The target is thioredoxin.

Target sequence: MTVRLLDFYADWCGPCKTQDPILDDLEGDYEDVEFVKVDVDEEQDVANQYQVRSLPTLIVENDDGIVDRFVGVTQRDDLESALSEAGA

Starting binder sequence: SHNLKLIIKKLMRSFREMLDDPRFQEYLDRLDDAGKQEVLEVWQSQFPEHRRQLLELAREEGDEEAEEMAEEMEEEAEEMIEELEELIRR

The two are predicted to dock like this:
């Protein structure tokens, strides 16, 4: 089971900067999870595909599809619960 | 404490800078009405939650200046929300 956490962001998104250290710290403990950053200005088709509107948006998914979607700054505990649900 | 006051200032500045960035306006223009409404609702929910958390911390530390700053966030947040509404409507 491949687990991914997608981080939809933009350079002008102030709250995304608050999210970044939380994700950096989490990534250090989840070596089996693929952390993918998606710049919504450069990858508009991907943002549209996942129906991302507000930033930041975090999506946890696995081979079966989207497990959880979080809109706004999201704390580590909620992300860890989603990663566990996804198989991590 | 000095850290709490910095956290409050950085939080409000991060939203103000985003609101004033023309790239954010261009992004809003690409969203449909439902997407624009989602952005507005997220901002409306985020500020009360941040204020609640910061007030709790300020009171636990006995930092009266940080407490006042956290209480005053609501007025600044309301102003930014009105500006966001204007951006969405144009």
């Amino acid at each position: 089971m491949t687990v991914r956490l997608l981080d939809f962001y933009a350079d002008w998104c102030g709250p995304c900067k608050t999210q970044d250290p939380i994700l950096d710290d989490l990534e250090g403990d989840y070596e089996d999870v693929e952390f993918v950053k998606v710049d919504v200005d450069e990858e508009q088709d991907v943002a549209n595909q996942y129906q991302v509107r507000s930033l930041p948006t975090l999506i946890v998914e696995n081979d079966d599809g989207i497990v959880d979607r979080f809109v706004g700054v999201t704390q580590r505990d909620d992300l860890e619960s989603a990663l566990s649900e996804a198989g991590a | 404490s000095h850290n709490l006051k910095l956290i409050i200032k950085k939080l409000m500045r991060s939203f103000r800078e985003m609101l004033d960035d023309p790239r954010f306006q261009e992004y809003l223009d690409r969203l449909d009405d439902a997407g624009k409404q989602e952005v507005l609702e997220v901002w409306q929910s985020q500020f009360p939650e941040h204020r609640r958390q910061l007030l709790e911390l300020a009171r636990e530390e006995g930092d009266e200046e940080a407490e006042e700053m956290a209480e005053e966030m609501e007025e600044e947040a309301e102003e930014m929300i009105e500006e966001l509404e204007e951006l969405i409507r144009r």

Every structure and every verdict on binding below came from computation, not from experiment.

## Round 1: Y27F

Y27F came out far behind the starting design in the prediction. Tyr27, in the binder's second helix, lay against the target's Trp12, Val40 and Arg53 and hydrogen-bonded to the backbone of Arg53. Phenylalanine kept the ring contacts but had no hydroxyl to make that bond, and contacts from the binder's third helix to the target's Arg53 and Ser54 also slipped. The hydroxyl probably anchored the binder to this loop.

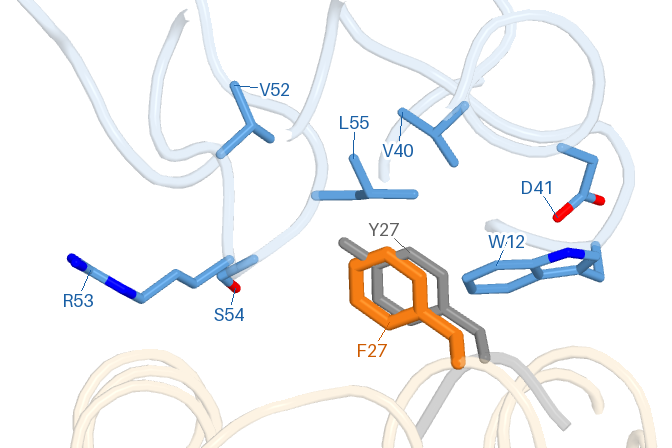
Y27F is shown with the old side chain in gray, the new one in orange and target residues, including Trp12, Val40 and Arg53, in blue. Only one of the repeated predictions is pictured each time, with dashes for its possible hydrogen bonds; only those that persist from model to model count as bonds in the text.

## Round 2: R23N

R23N was expected to hurt binding. Arg23, also in the second helix, rested on the target's Trp12. Asparagine still reached that ring, and the binder's Gln46 gained a contact with the target's Gly72. The contacts did not explain the setback, though a short polar side chain may cover tryptophan less well than arginine's long one.

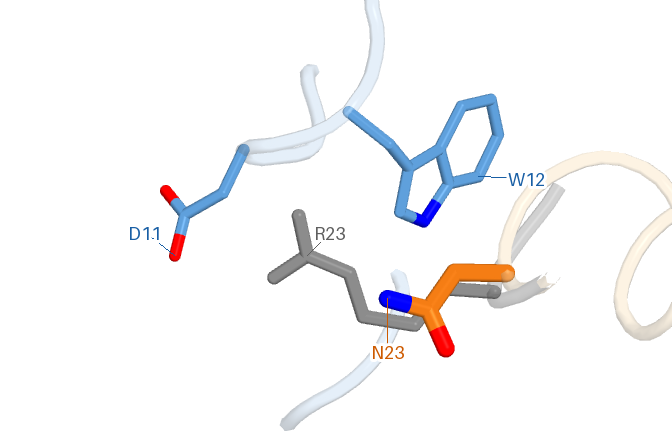
R23N is shown beside the target's Asp11 and Trp12.

## Round 3: R23Y

R23Y fell far behind in the prediction. The variant could not be placed on the target reliably, so there were no new contacts to interpret. A rigid ring may have fitted poorly where flexible arginine had lain along the target's Trp12.

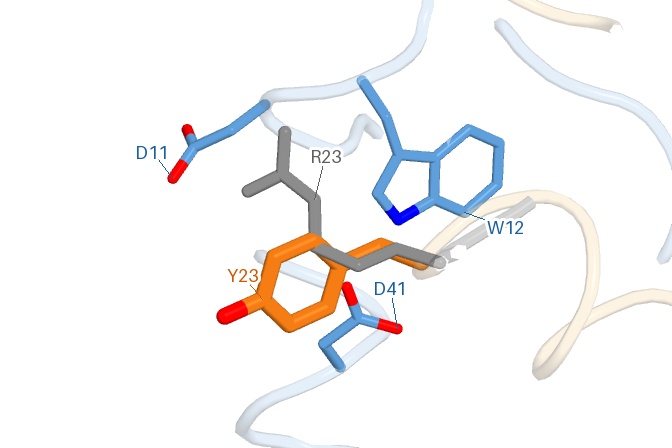
R23Y is overlaid on the earlier design's pose, near the target's Asp11, Trp12 and Asp41.

## Round 4: F24Y

F24Y left predicted binding about the same. Either ring at this second-helix position leaned on the target's Trp12, and the added hydroxyl found no hydrogen-bond partner on the target. A new contact between the binder's Val39 and the target's Arg53 brought no clear benefit, so the starting design remained the current lead.

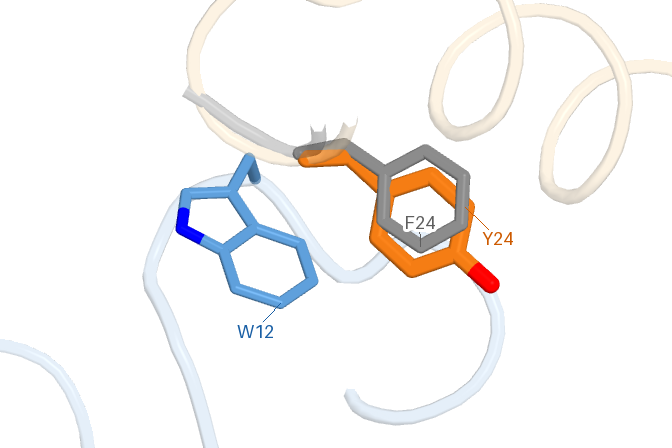
F24Y is shown next to the target's Trp12.

## Round 5: F15L

F15L came out about level in the prediction. Phe15, in the binder's first helix, sat against the target's Pro15, and leucine preserved that nonpolar contact. The binder's Val42 drew away from the target's Ser54 and Val71 at no evident net cost. An aromatic ring seemed optional for simply covering the proline.

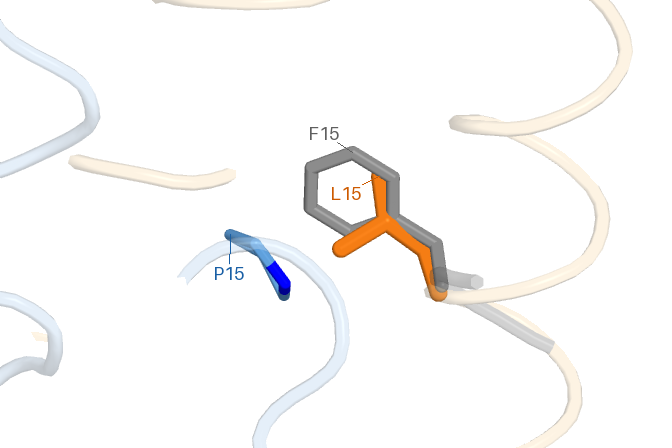
F15L is shown with the target's Pro15.

## Round 6: F15Y

F15Y came out ahead in the prediction and became the current lead. Tyrosine met the target's Pro15 just as phenylalanine had, and the new contacts appeared in the binder's third helix: Gln46 reached the target's Gly72, and His50 reached its Val73. The hydroxyl made no hydrogen bond to the target, so it may have acted indirectly, by adjusting how the helices settled.

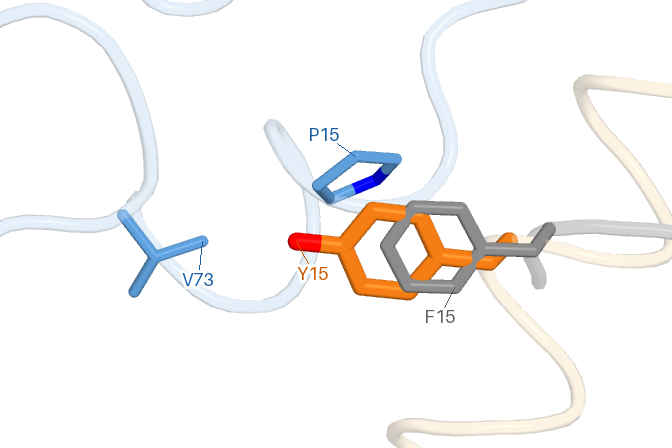
F15Y is shown with the target's Pro15 and Val73.

## Round 7: S14A

S14A, made on the new lead, was expected to hurt. Alanine kept serine's first-helix contact with the target's Gly14, and the binder's Leu11 picked up the target's Pro15. However, the recently gained contacts with the target's Gly72 and Val73 disappeared. Removing the serine hydroxyl may have shifted the binder enough to loosen its third helix from the target.

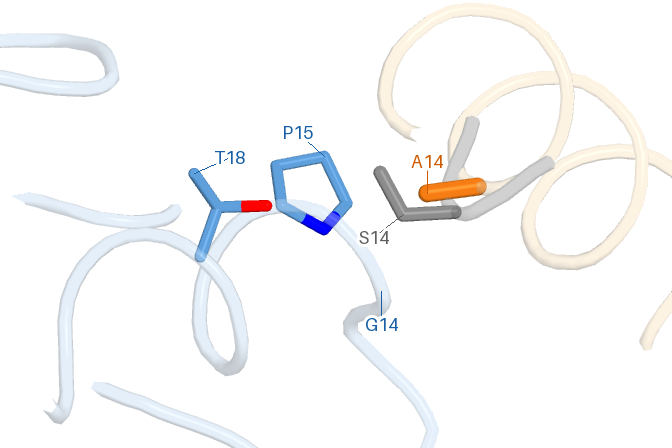
S14A is shown near the target's Gly14, Pro15 and Thr18.

## Round 8: V42Y

V42Y trailed the current lead in the prediction. Val42, in the third helix, nestled against the target's Ser54 and Val71, and tyrosine extended that reach to Gly72. Other contacts formed elsewhere, but the binder's Gln46 lost both Gly72 and its hydrogen bond to the target's Val73 backbone, while His50 also let go of Val73. The bulky ring apparently gained its own contact at its neighbors' expense.

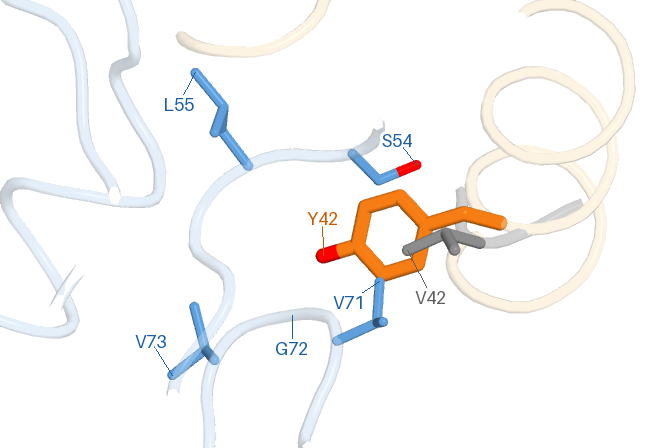
V42Y is shown among the target's Ser54, Val71, Gly72 and Val73.

## Round 9: D21N

D21N was expected neither to help nor to hurt. Asp21, in the loop between the binder's first and second helices, touched the target's Trp12, as did the similarly shaped asparagine. The negative charge therefore seemed unimportant here.

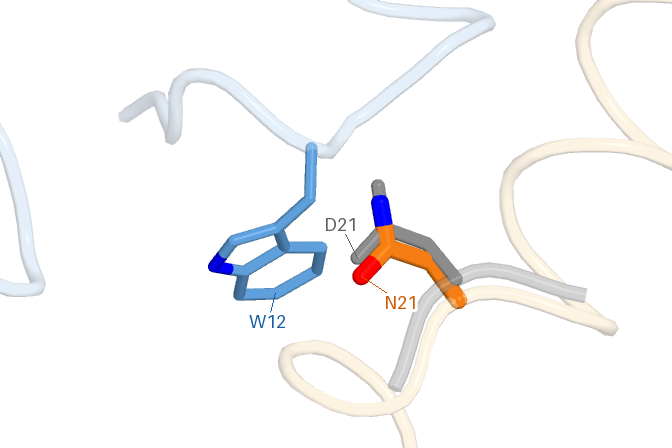
D21N is shown beside the target's Trp12.

## Round 10: Q46Y

Q46Y came out behind in the prediction. From the third helix, Gln46 had lain against the target's Gly72 and Val73 and hydrogen-bonded to the Val73 backbone. Tyrosine only grazed Val73, and the binder's His50 lost that residue too, although its Arg30 gained a contact with the target's Gln44. A slender amide evidently suited this exposed backbone better than a broad ring.

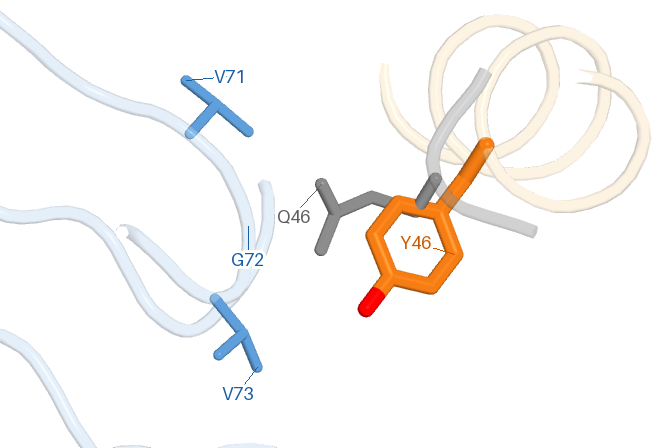
Q46Y is shown with the target's Val71, Gly72 and Val73.

## Round 11: R23M

R23M finished roughly even with the current lead in the prediction. Methionine lay along the target's Trp12 as arginine had, with no contacts changing elsewhere. Set beside the earlier asparagine and tyrosine swaps, this suggested that length and flexibility mattered more than positive charge.

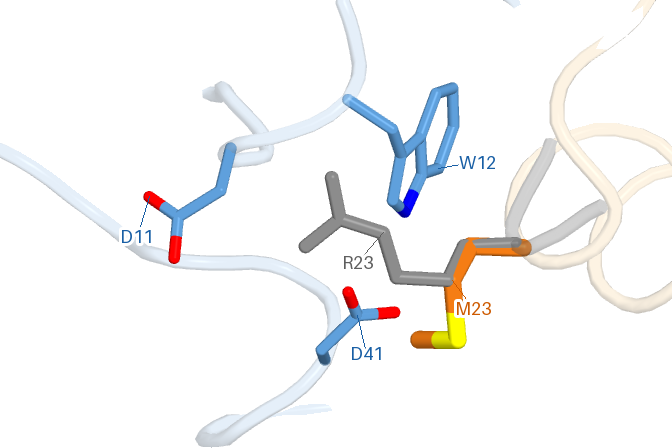
R23M is shown near the target's Asp11, Trp12 and Asp41.

## Round 12: M18Q

M18Q was expected to help and was carried forward, alongside Tyr15, as the current lead. Met18, in the first helix, had touched the target's Trp12, Cys13 and Pro15. Glutamine gave up Pro15 but kept the others and hydrogen-bonded to the backbone of the target's Gly14. The binder's Glu17 also formed a salt bridge with the target's Lys17. An amide of roughly methionine's length could fill the same space while satisfying a backbone group, which plausibly explained the gain.

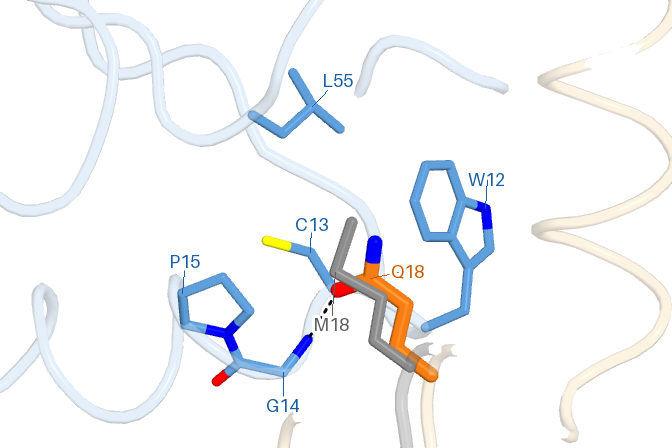
M18Q is shown among the target's Trp12, Cys13, Gly14 and Pro15.

## Round 13: Q53M

Q53M made little predicted difference. The binder's Gln53, in the third helix, had touched and hydrogen-bonded to the target's Gln75. Methionine retained the contact without the bond, suggesting that this polar pairing contributed little, perhaps because water could serve equally well.

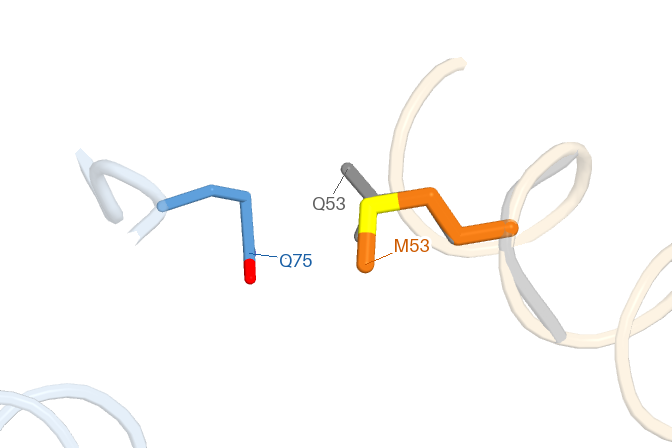
Q53M is shown next to the target's Gln75.

## Round 14: L11F

L11F was expected to hurt. Leu11, in the first helix, only brushed the target's Thr18, and phenylalanine did no more. The binder's Glu38 gained a hydrogen bond to the target's Ser54 backbone, but the salt bridge to the target's Lys17 and the contacts with its Gln75 were lost. The larger ring may have nudged the binder out of position without adding useful surface.

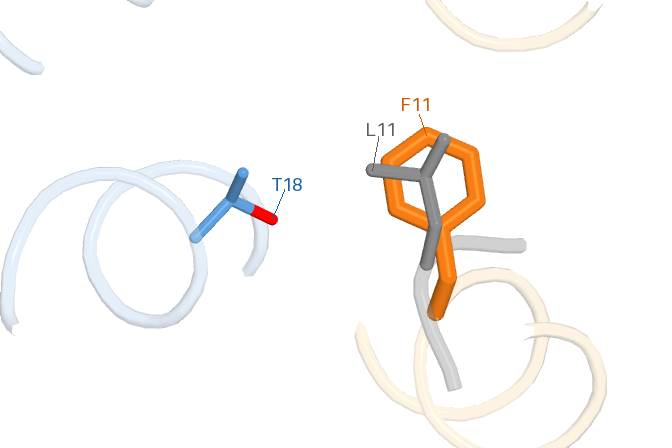
L11F is shown near the target's Thr18.

## Round 15: Q53D

Q53D kept pace with the current lead in the prediction. The shorter aspartate hardly reached the target's Gln75 and lost glutamine's hydrogen bond to it. As with methionine, the result implied that this binder position carried little of the interface.

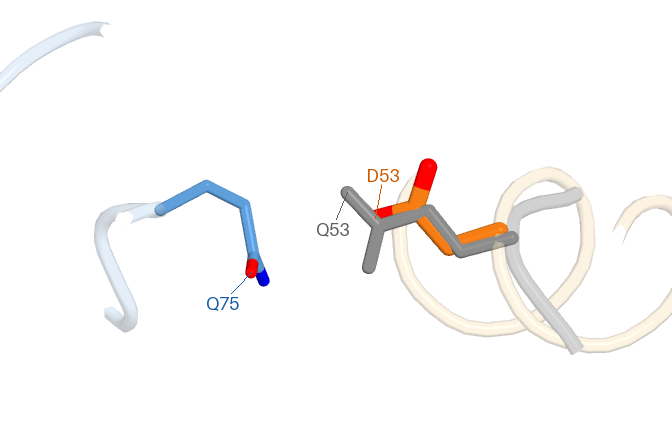
Q53D is shown with the target's Gln75.

## Round 16: E56R

E56R left the prediction essentially unchanged. Neither glutamate nor arginine at this third-helix position made a lasting contact with the target, which probably explained why reversing the charge mattered so little.

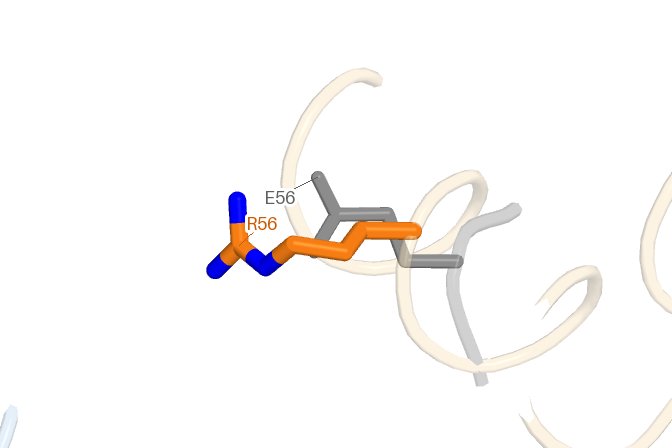
E56R is shown with no target residue close enough to be drawn.

## The resulting design

The best design, F15Y+M18Q, came out far ahead of the start in the prediction, with a confidently modelled interface.

Final binder sequence: SHNLKLIIKKLMRSYREQLDDPRFQEYLDRLDDAGKQEVLEVWQSQFPEHRRQLLELAREEGDEEAEEMAEEMEEEAEEMIEELEELIRR

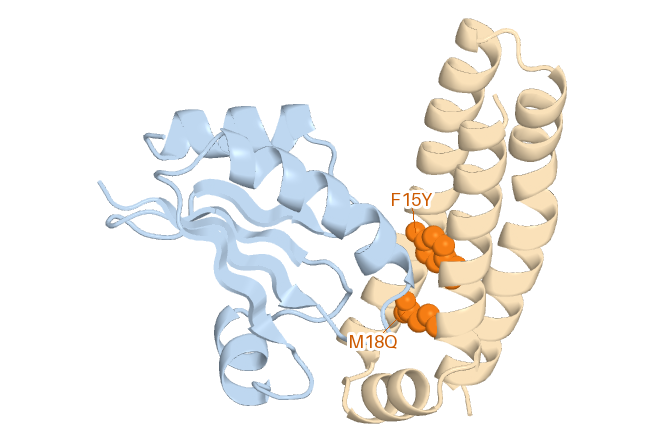
The whole final complex is shown with the target in pale blue, the binder in pale orange and the side chains that differ from the start as orange spheres.

## What this target wanted

The predictions favored a binder that surrounded the target's Trp12 and hydrogen-bonded to exposed loop backbone. On the binder, that meant tyrosine at 27 for the target's Arg53, glutamine at 18 for its Gly14, and glutamine at 46 for its Val73. Beside the tryptophan, binder position 23 did best with a long, flexible side chain, while 24 accepted phenylalanine or tyrosine and 21 accepted aspartate or asparagine.

Elsewhere on the binder, the predictions preferred tyrosine at 15, serine at 14 and a compact valine at 42. Salt bridges joined the binder's Glu17, Arg30 and Glu38 to the target's Lys17, Asp41 and Arg53, respectively, though none of those binder residues was swapped to test its worth. Binder positions 53 and 56 tolerated the changes tried.

The predictions argued against removing the hydroxyl at binder position 14 or 27, shortening 23 to asparagine, or placing aromatic rings at 11, 23, 42 or 46. Against this target, added bulk often cost contacts elsewhere, whereas polar groups that could reach its backbone were expected to help.